The surface this antibody Fv covered was a patch where two helices met the edge of a β-sheet, with hydrophobic side chains flanked by polar and charged ones. It belonged to a RelE family toxin from a type II toxin-antitoxin system of Sutterellaceae. All structures and outcomes here were computed, and none was confirmed by experiment.

Target sequence: MATPVYQVSFSPEFEEKFNSLPVDIQAAAGKAIQKLLQGLHTSIRLHRYASVQPPYWVFDALSNHSYQISCRREENTFTLLDIGTHKQIEKRSRK

Starting Fv: VH: EVQLVQSGAEVKKPGASVKVSCKASGYDLAFYYHHWVRQAPGQGLEWIGYILPVFGIITYARKFQGRVTMTADTSTSTVYMELSSLRSEDTAVYYCARSRRSSSSYFDYWGQGTLVTVSS VL: DVQVTQSPSSLSASVGDRVTITCRSSQSISESDYKNSLSWYLHKPGKAPQLLIYEVSNRASGVPDRFSGSGSGTDFTLTISSLQPEDFATYYCQQEYLHTYTFGQGTKVEIK

Modelled complex:
Amino acid sequence: MATPVYQVSFSPEFEEKFNSLPVDIQAAAGKAIQKLLQGLHTSIRLHRYASVQPPYWVFDALSNHSYQISCRREENTFTLLDIGTHKQIEKRSRK
Amino acid sequence: EVQLVQSGAEVKKPGASVKVSCKASGYDLAFYYHHWVRQAPGQGLEWIGYILPVFGIITYARKFQGRVTMTADTSTSTVYMELSSLRSEDTAVYYCARSRRSSSSYFDYWGQGTLVTVSS
Amino acid sequence: DVQVTQSPSSLSASVGDRVTITCRSSQSISESDYKNSLSWYLHKPGKAPQLLIYEVSNRASGVPDRFSGSGSGTDFTLTISSLQPEDFATYYCQQEYLHTYTFGQGTKVEIK
């Protein structure tokens, strides 16, 4: 039983948005990132959002589903791209 | 201004554990990767792992999985590396080093090193 | 696992010489996003390692112009255009790939 080794990288855009958030949301996002790395992907609703181009991966930053983190996935490595509401992420992803 | 200051040299017997500290100043320790790298006598540099305290993210090199534990105490601006089940081949100088989150591929500041000697 | 091989393992040179050290990675960088994750360090006994070059070709703050880096794919080079007395040291390349960090075995540059 091999346990996958997950990794995360941070884009400059993610860092900018994350640093502007209230401390309690930052803390909740940190717990969600820990779950991502632990492979607890169902609990954070990790899924591929393909309704837009280009498609991206997304998971919940808060348990109430109000904030999400978007990412690019390559095997077991996730590059975090944005954090915000679903609407904000979708709007910014279109550029 | 950025400075990493490590704990002093240690002498240990095989089978024991060692815990090396690295105190950061000039920046907020929570927001940077802190790596541990060692150099055995006559050998090159070998990466052991890192911790990123703000997110509680920890990664260990496969060779050290199961024997190494990294922790951080943000209130004292200190990171720690503990290596257990020591062997003579663990004799080395152990360095802590820092990298930035969005430019994490390289180590911009290093501690002065801590000699750990494992001998029977 | 990524392996990084430096050559030569040692060399003897005089002040003023041009020195070239090469670094070869077993892993070609595929596509993705974060670039050329190769760096070079200088290390003297009893001292902390010192960053010289990051992301292949960028000099770290305070590093003299005589140090330059180049390369792509699997092959990378550190050049010291005119060796100075303070440059006698061991040089390491280091690659990051998918959050795994690998050093070359080192190149010792000694006084001839």

Numbering runs sequentially along each chain rather than following an antibody scheme.

The first mutant, heavy-chain F55→N, scored below the starting design. In CDR-H2, the phenylalanine had nestled against target F10, F18, G30 and I33, with a backbone hydrogen bond to Q34. The mutant could not be placed reliably, but a small amide was probably a poor match for that greasy patch.

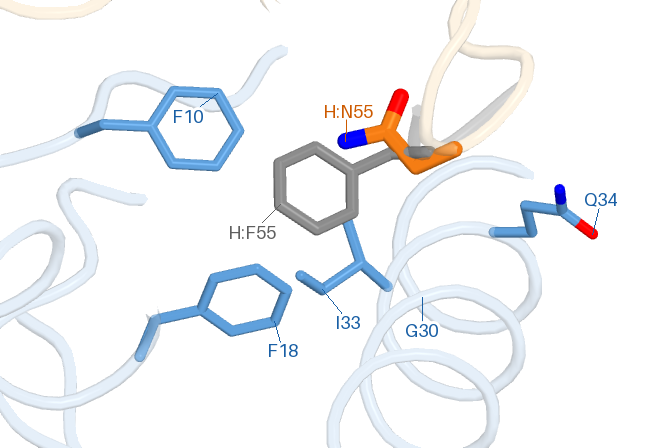
Heavy-chain F55→N overlaid on the earlier pose, with the old side chain gray, the new one orange, and target F10, F18, G30, I33 and Q34 blue. Here and below, any dashes link polar atoms that lie close in one sampled model; some don't hold up in repeat predictions, and the text doesn't count them.

Pairing heavy-chain T59→S with light-chain D33→F was expected to enhance affinity. Threonine and serine both merely grazed target Q7. In CDR-L1, the aspartate had sat near the like charge of target E74, whereas phenylalanine packed against that glutamate. Relief of repulsion was a plausible reason, although neither swap was made alone. Both were carried forward.

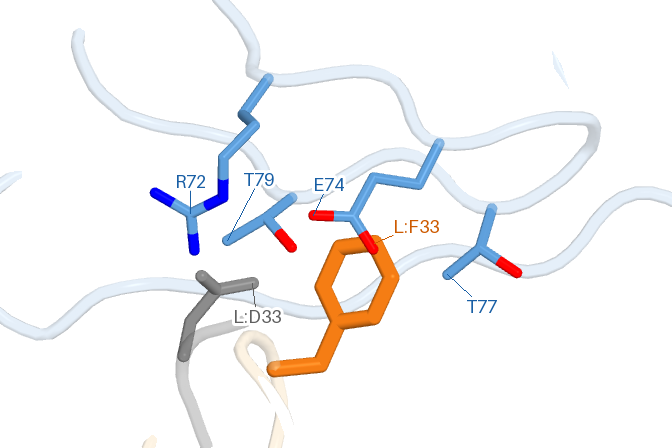
Light-chain D33→F beside target R72, E74, T77 and T79.

Heavy-chain L52→F scored far below the best design so far. This CDR-H2 leucine had rested on target F10. No dependable pose emerged with phenylalanine, perhaps because the ring needed more room than was available.

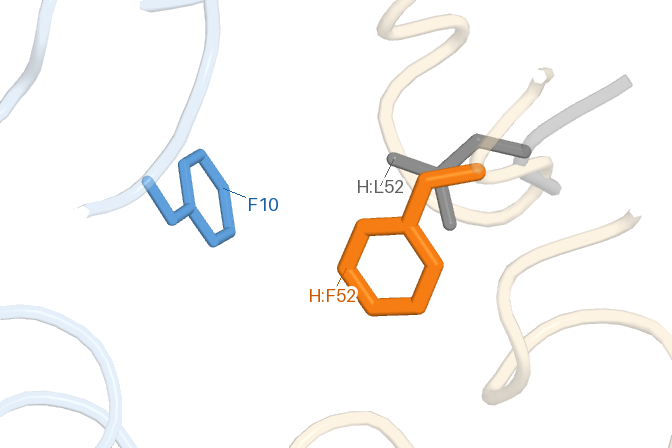
Heavy-chain L52→F with target F10.

Heavy-chain Y33→G, in CDR-H1, was expected to hurt badly. The tyrosine had only brushed target V8 and F10, too little to explain so large a drop, and the mutant's placement was uncertain. The ring may have braced the neighbouring loops.

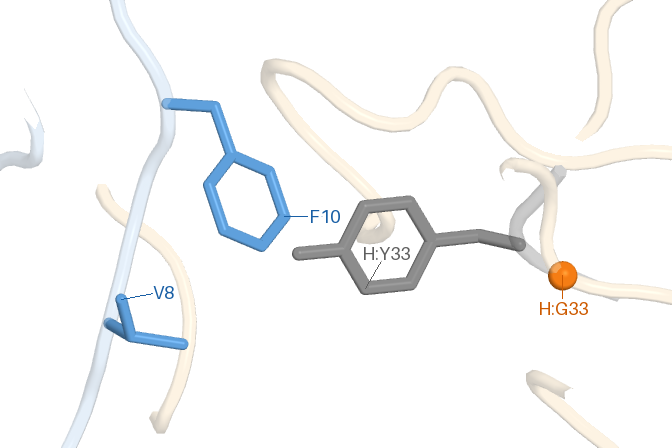
Heavy-chain Y33→G near target V8 and F10.

A mutant combining heavy-chain R101→N and light-chain H99→N was expected to be a weaker binder. The CDR-H3 arginine had lain against target F10 and E15, forming a salt bridge with E15 and a hydrogen bond to N19. The CDR-L3 histidine had leaned on target Q7 and hydrogen-bonded to S9 and the V8 backbone. With two swaps and no trustworthy pose, the blame could not be divided.

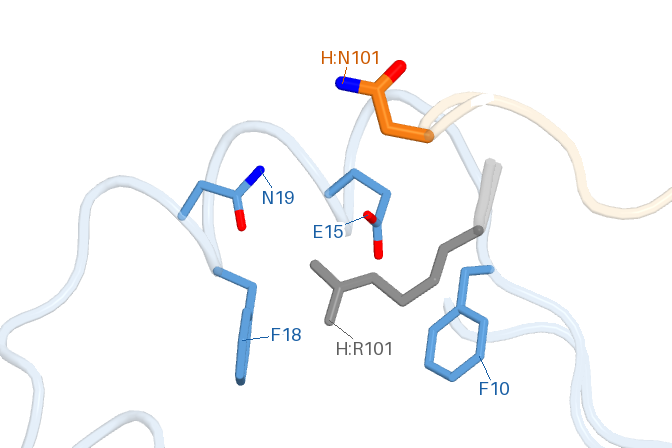
Heavy-chain R101→N laid onto the earlier pose, with target F10, E15, F18 and N19.

On its own, heavy-chain R101→G was expected to reduce affinity sharply. Glycine left no side chain to reach target F10, E15 or N19, and the complex was poorly defined. Lost packing and a floppier loop could both have contributed.

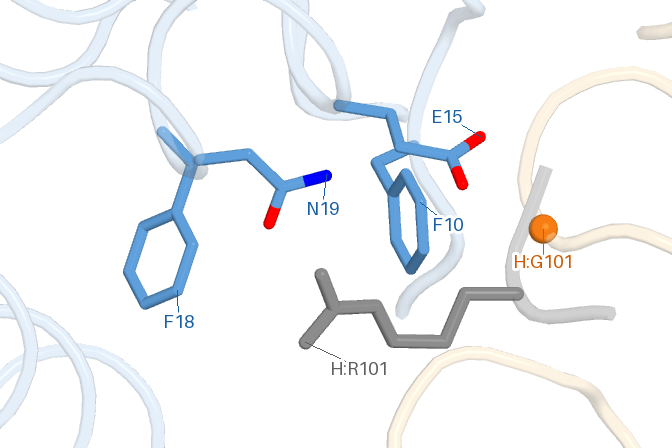
Heavy-chain R101→G beside target F10, E15, F18 and N19.

Light-chain H99→W scored below the best design so far. Its pose was unresolved, but the larger ring probably could not reproduce histidine's hydrogen bonds to the target strand at V8 and S9.

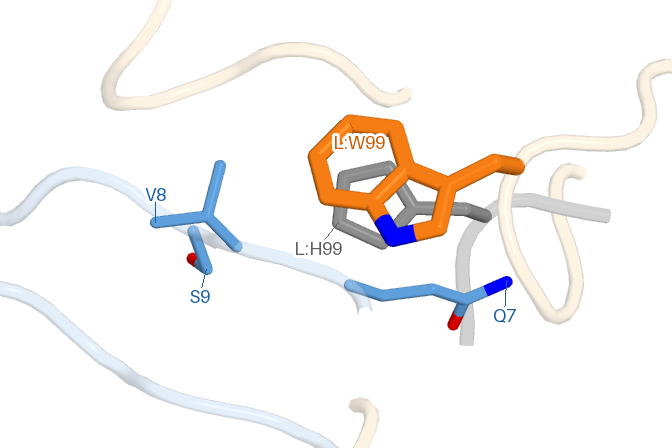
Light-chain H99→W alongside target Q7, V8 and S9.

With heavy-chain S102→L, the Fv was expected to be a much weaker binder. This CDR-H3 serine had tucked against target P12 and E15, near the start of a helix. Leucine gave no convincing fit, which suggested that space was tight.

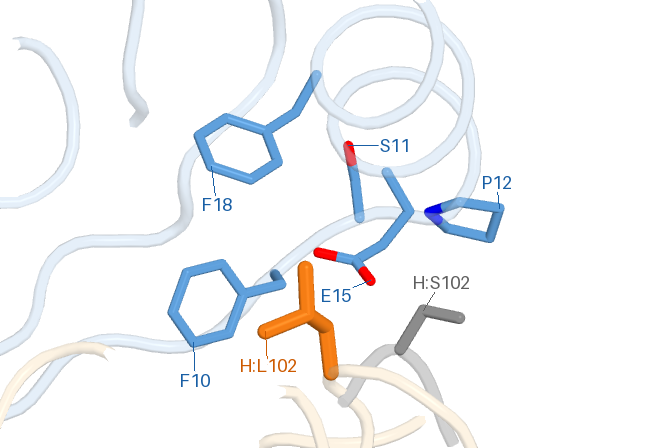
Heavy-chain S102→L superimposed on the earlier pose, near target S11, P12 and E15.

Together, light-chain F33→Y and H99→D scored far below the best design so far. The phenylalanine had contacted target E74 and the histidine Q7 through S9, but neither replacement could be located with confidence. Losing histidine's hydrogen bonds was a reasonable suspect, though the added tyrosine hydroxyl could not be ruled out.

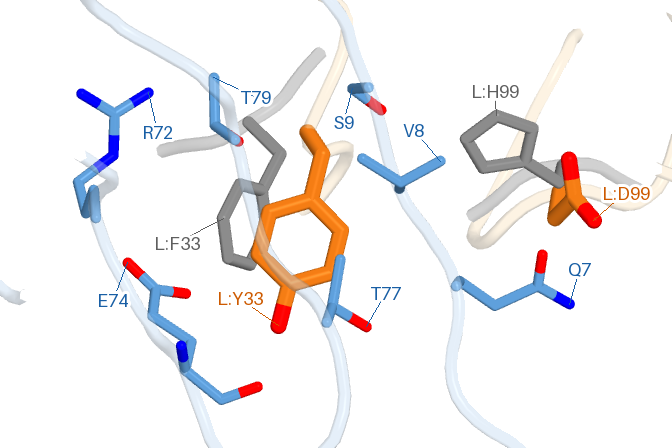
Light-chain F33→Y and H99→D on the earlier pose, with target Q7, V8, S9, R72, E74, T77 and T79.

Light-chain F33→N scored about level with the best design so far, and phenylalanine stayed. Asparagine gave up the packing on target E74 and made no lasting target contact. That hinted that avoiding a negative charge mattered more here than having a ring.

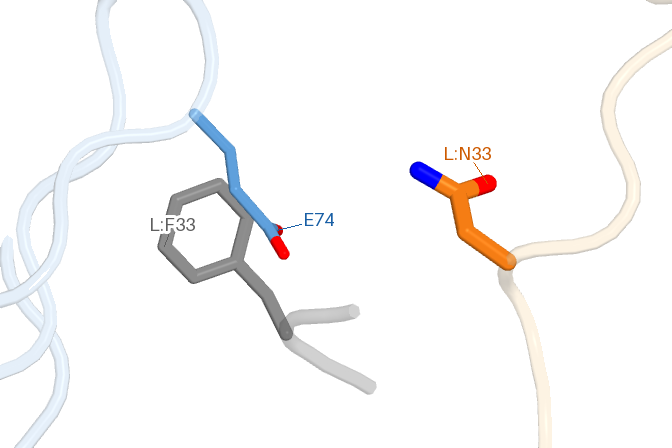
Light-chain F33→N near target E74, with the old binder laid onto the new pose.

Heavy-chain F31→K was expected to help, and it was kept. Neither residue at this CDR-H1 position touched the target consistently in this comparison, so the contacts did not explain the gain.

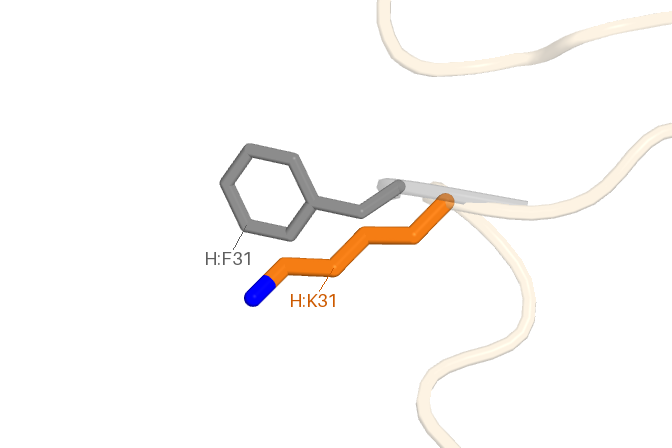
Heavy-chain F31→K, with no target residue close enough to draw.

The double swap of heavy-chain L52→V and S102→Y was expected to reduce affinity greatly. Valine may have fallen short of target F10, while tyrosine may have crowded the spot serine had occupied by P12 and E15. The pose was unreliable and the two effects could not be separated.

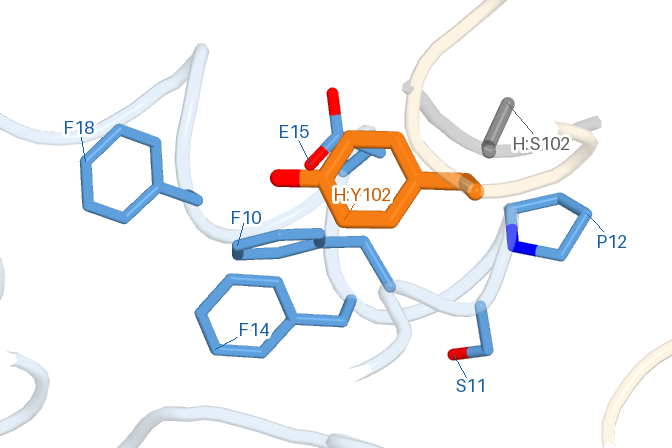
Heavy-chain S102→Y overlaid on the earlier pose, near target S11, P12, F14 and E15.

Heavy-chain F55→W scored far below the best design so far. No well-defined arrangement replaced phenylalanine's fit among target F10, F18, G30 and I33. In this background, being aromatic and hydrophobic was apparently not enough.

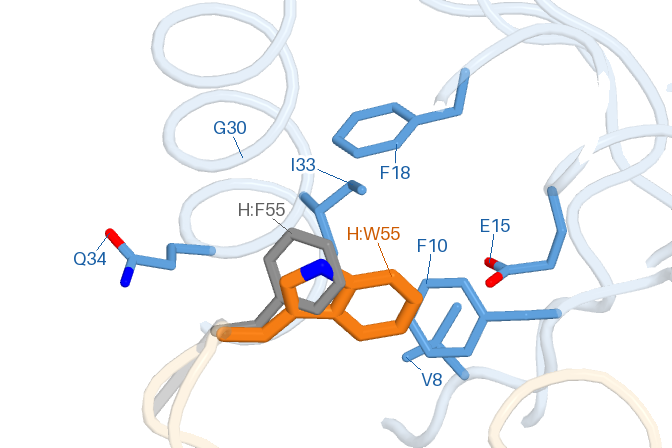
Heavy-chain F55→W on the earlier pose, among target F10, F18, G30, I33 and Q34.

Also in CDR-H2, heavy-chain I57→T was expected to hurt. Isoleucine had pressed against target F10 and L37, whereas threonine only skimmed Q7 and L37. Heavy-chain F55 also lost its contact with target F18 and its backbone hydrogen bond to Q34, suggesting that isoleucine had helped seat the loop. A new contact between light-chain F33 and target T79 did not compensate.

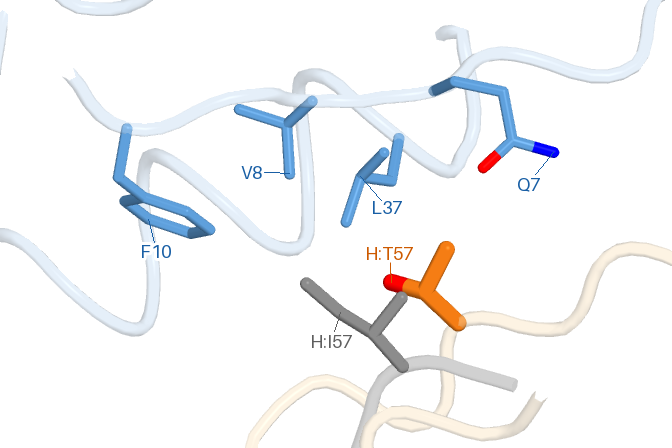
Heavy-chain I57→T with target Q7, V8, F10 and L37.

Heavy-chain R101→M scored far above the best design so far and was carried forward. Methionine gave up the salt bridge to target E15 but still packed against F10 and E15. Meanwhile, heavy-chain K31 and V54 both gained contact with target F18, and K31 hydrogen-bonded to target N19. Read alongside the glycine and asparagine mutants, this suggested that the position needed a long side chain for packing more than it needed a charge.

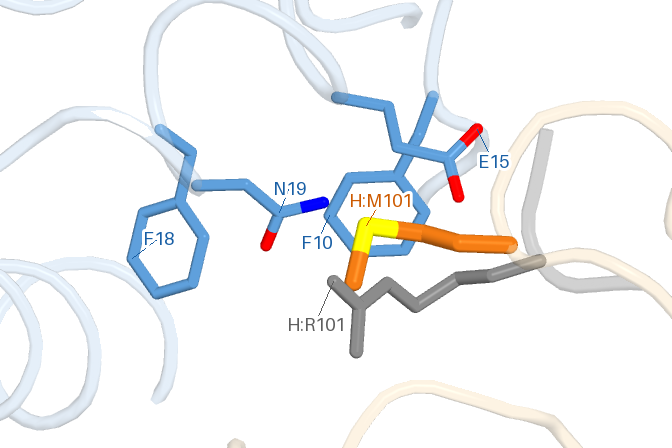
Heavy-chain R101→M beside target F10, E15, F18 and N19.

Combining heavy-chain Y33→W and F55→W was expected to give a weaker binder. W33 packed against target F10, which tyrosine had hardly reached, and W55 kept phenylalanine's contacts, so tryptophan could be accommodated in this setting. Light-chain Y34 and L98 also gained contact with target E74. However, heavy-chain K31 and V54 came away from target F18, and heavy-chain R100 lost its salt bridge to target E15. The larger rings may have shifted the Fv, though neither could be singled out.

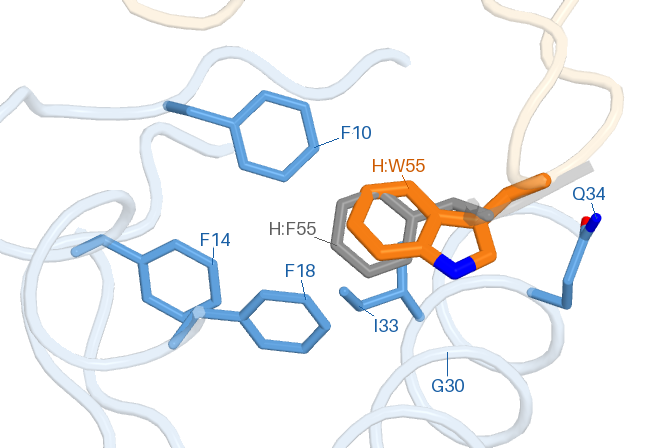
Heavy-chain F55→W among target F10, F14, F18, G30, I33 and Q34.

The best design overall carried heavy-chain F31→K, T59→S and R101→M, plus light-chain D33→F. It scored far above the start, and its interface was predicted with confidence.

Final Fv: VH: EVQLVQSGAEVKKPGASVKVSCKASGYDLAKYYHHWVRQAPGQGLEWIGYILPVFGIISYARKFQGRVTMTADTSTSTVYMELSSLRSEDTAVYYCARSRMSSSSYFDYWGQGTLVTVSS VL: DVQVTQSPSSLSASVGDRVTITCRSSQSISESFYKNSLSWYLHKPGKAPQLLIYEVSNRASGVPDRFSGSGSGTDFTLTISSLQPEDFATYYCQQEYLHTYTFGQGTKVEIK

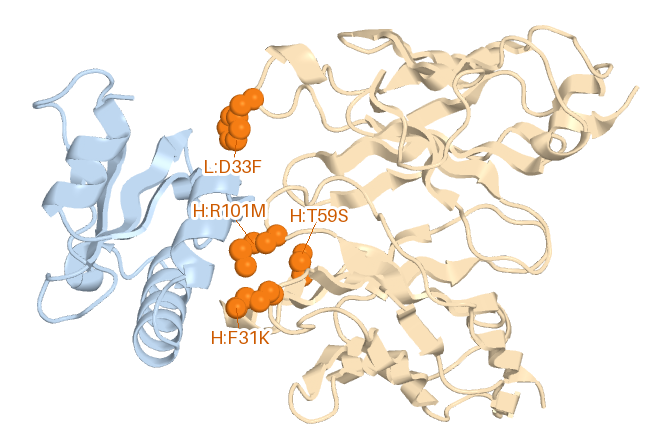
The whole final complex, with the target pale blue, the binder pale orange and side chains that differ from the start as orange spheres.

The predictions favored a binder that covered the target's hydrophobic patch, around F10, F18, I33 and L37, with well-fitted nonpolar side chains: heavy-chain L52, V54, F55, I57 and the long, flexible M101. Around that core, they favored light-chain H99 hydrogen-bonding to the target strand at V8 and S9, a small heavy-chain S102 by target P12, and an uncharged residue at light-chain 33 near target E74. In the best model, heavy-chain K31 also reached target F18 and N19, and heavy-chain R100, which was never varied, paired with target E15.

They disfavored extra bulk at heavy-chain 52, 55 and 102 or light-chain 99, small polar residues at heavy-chain 55 and 57, glycine at heavy-chain 33 or 101, and probably a negative charge facing target E74.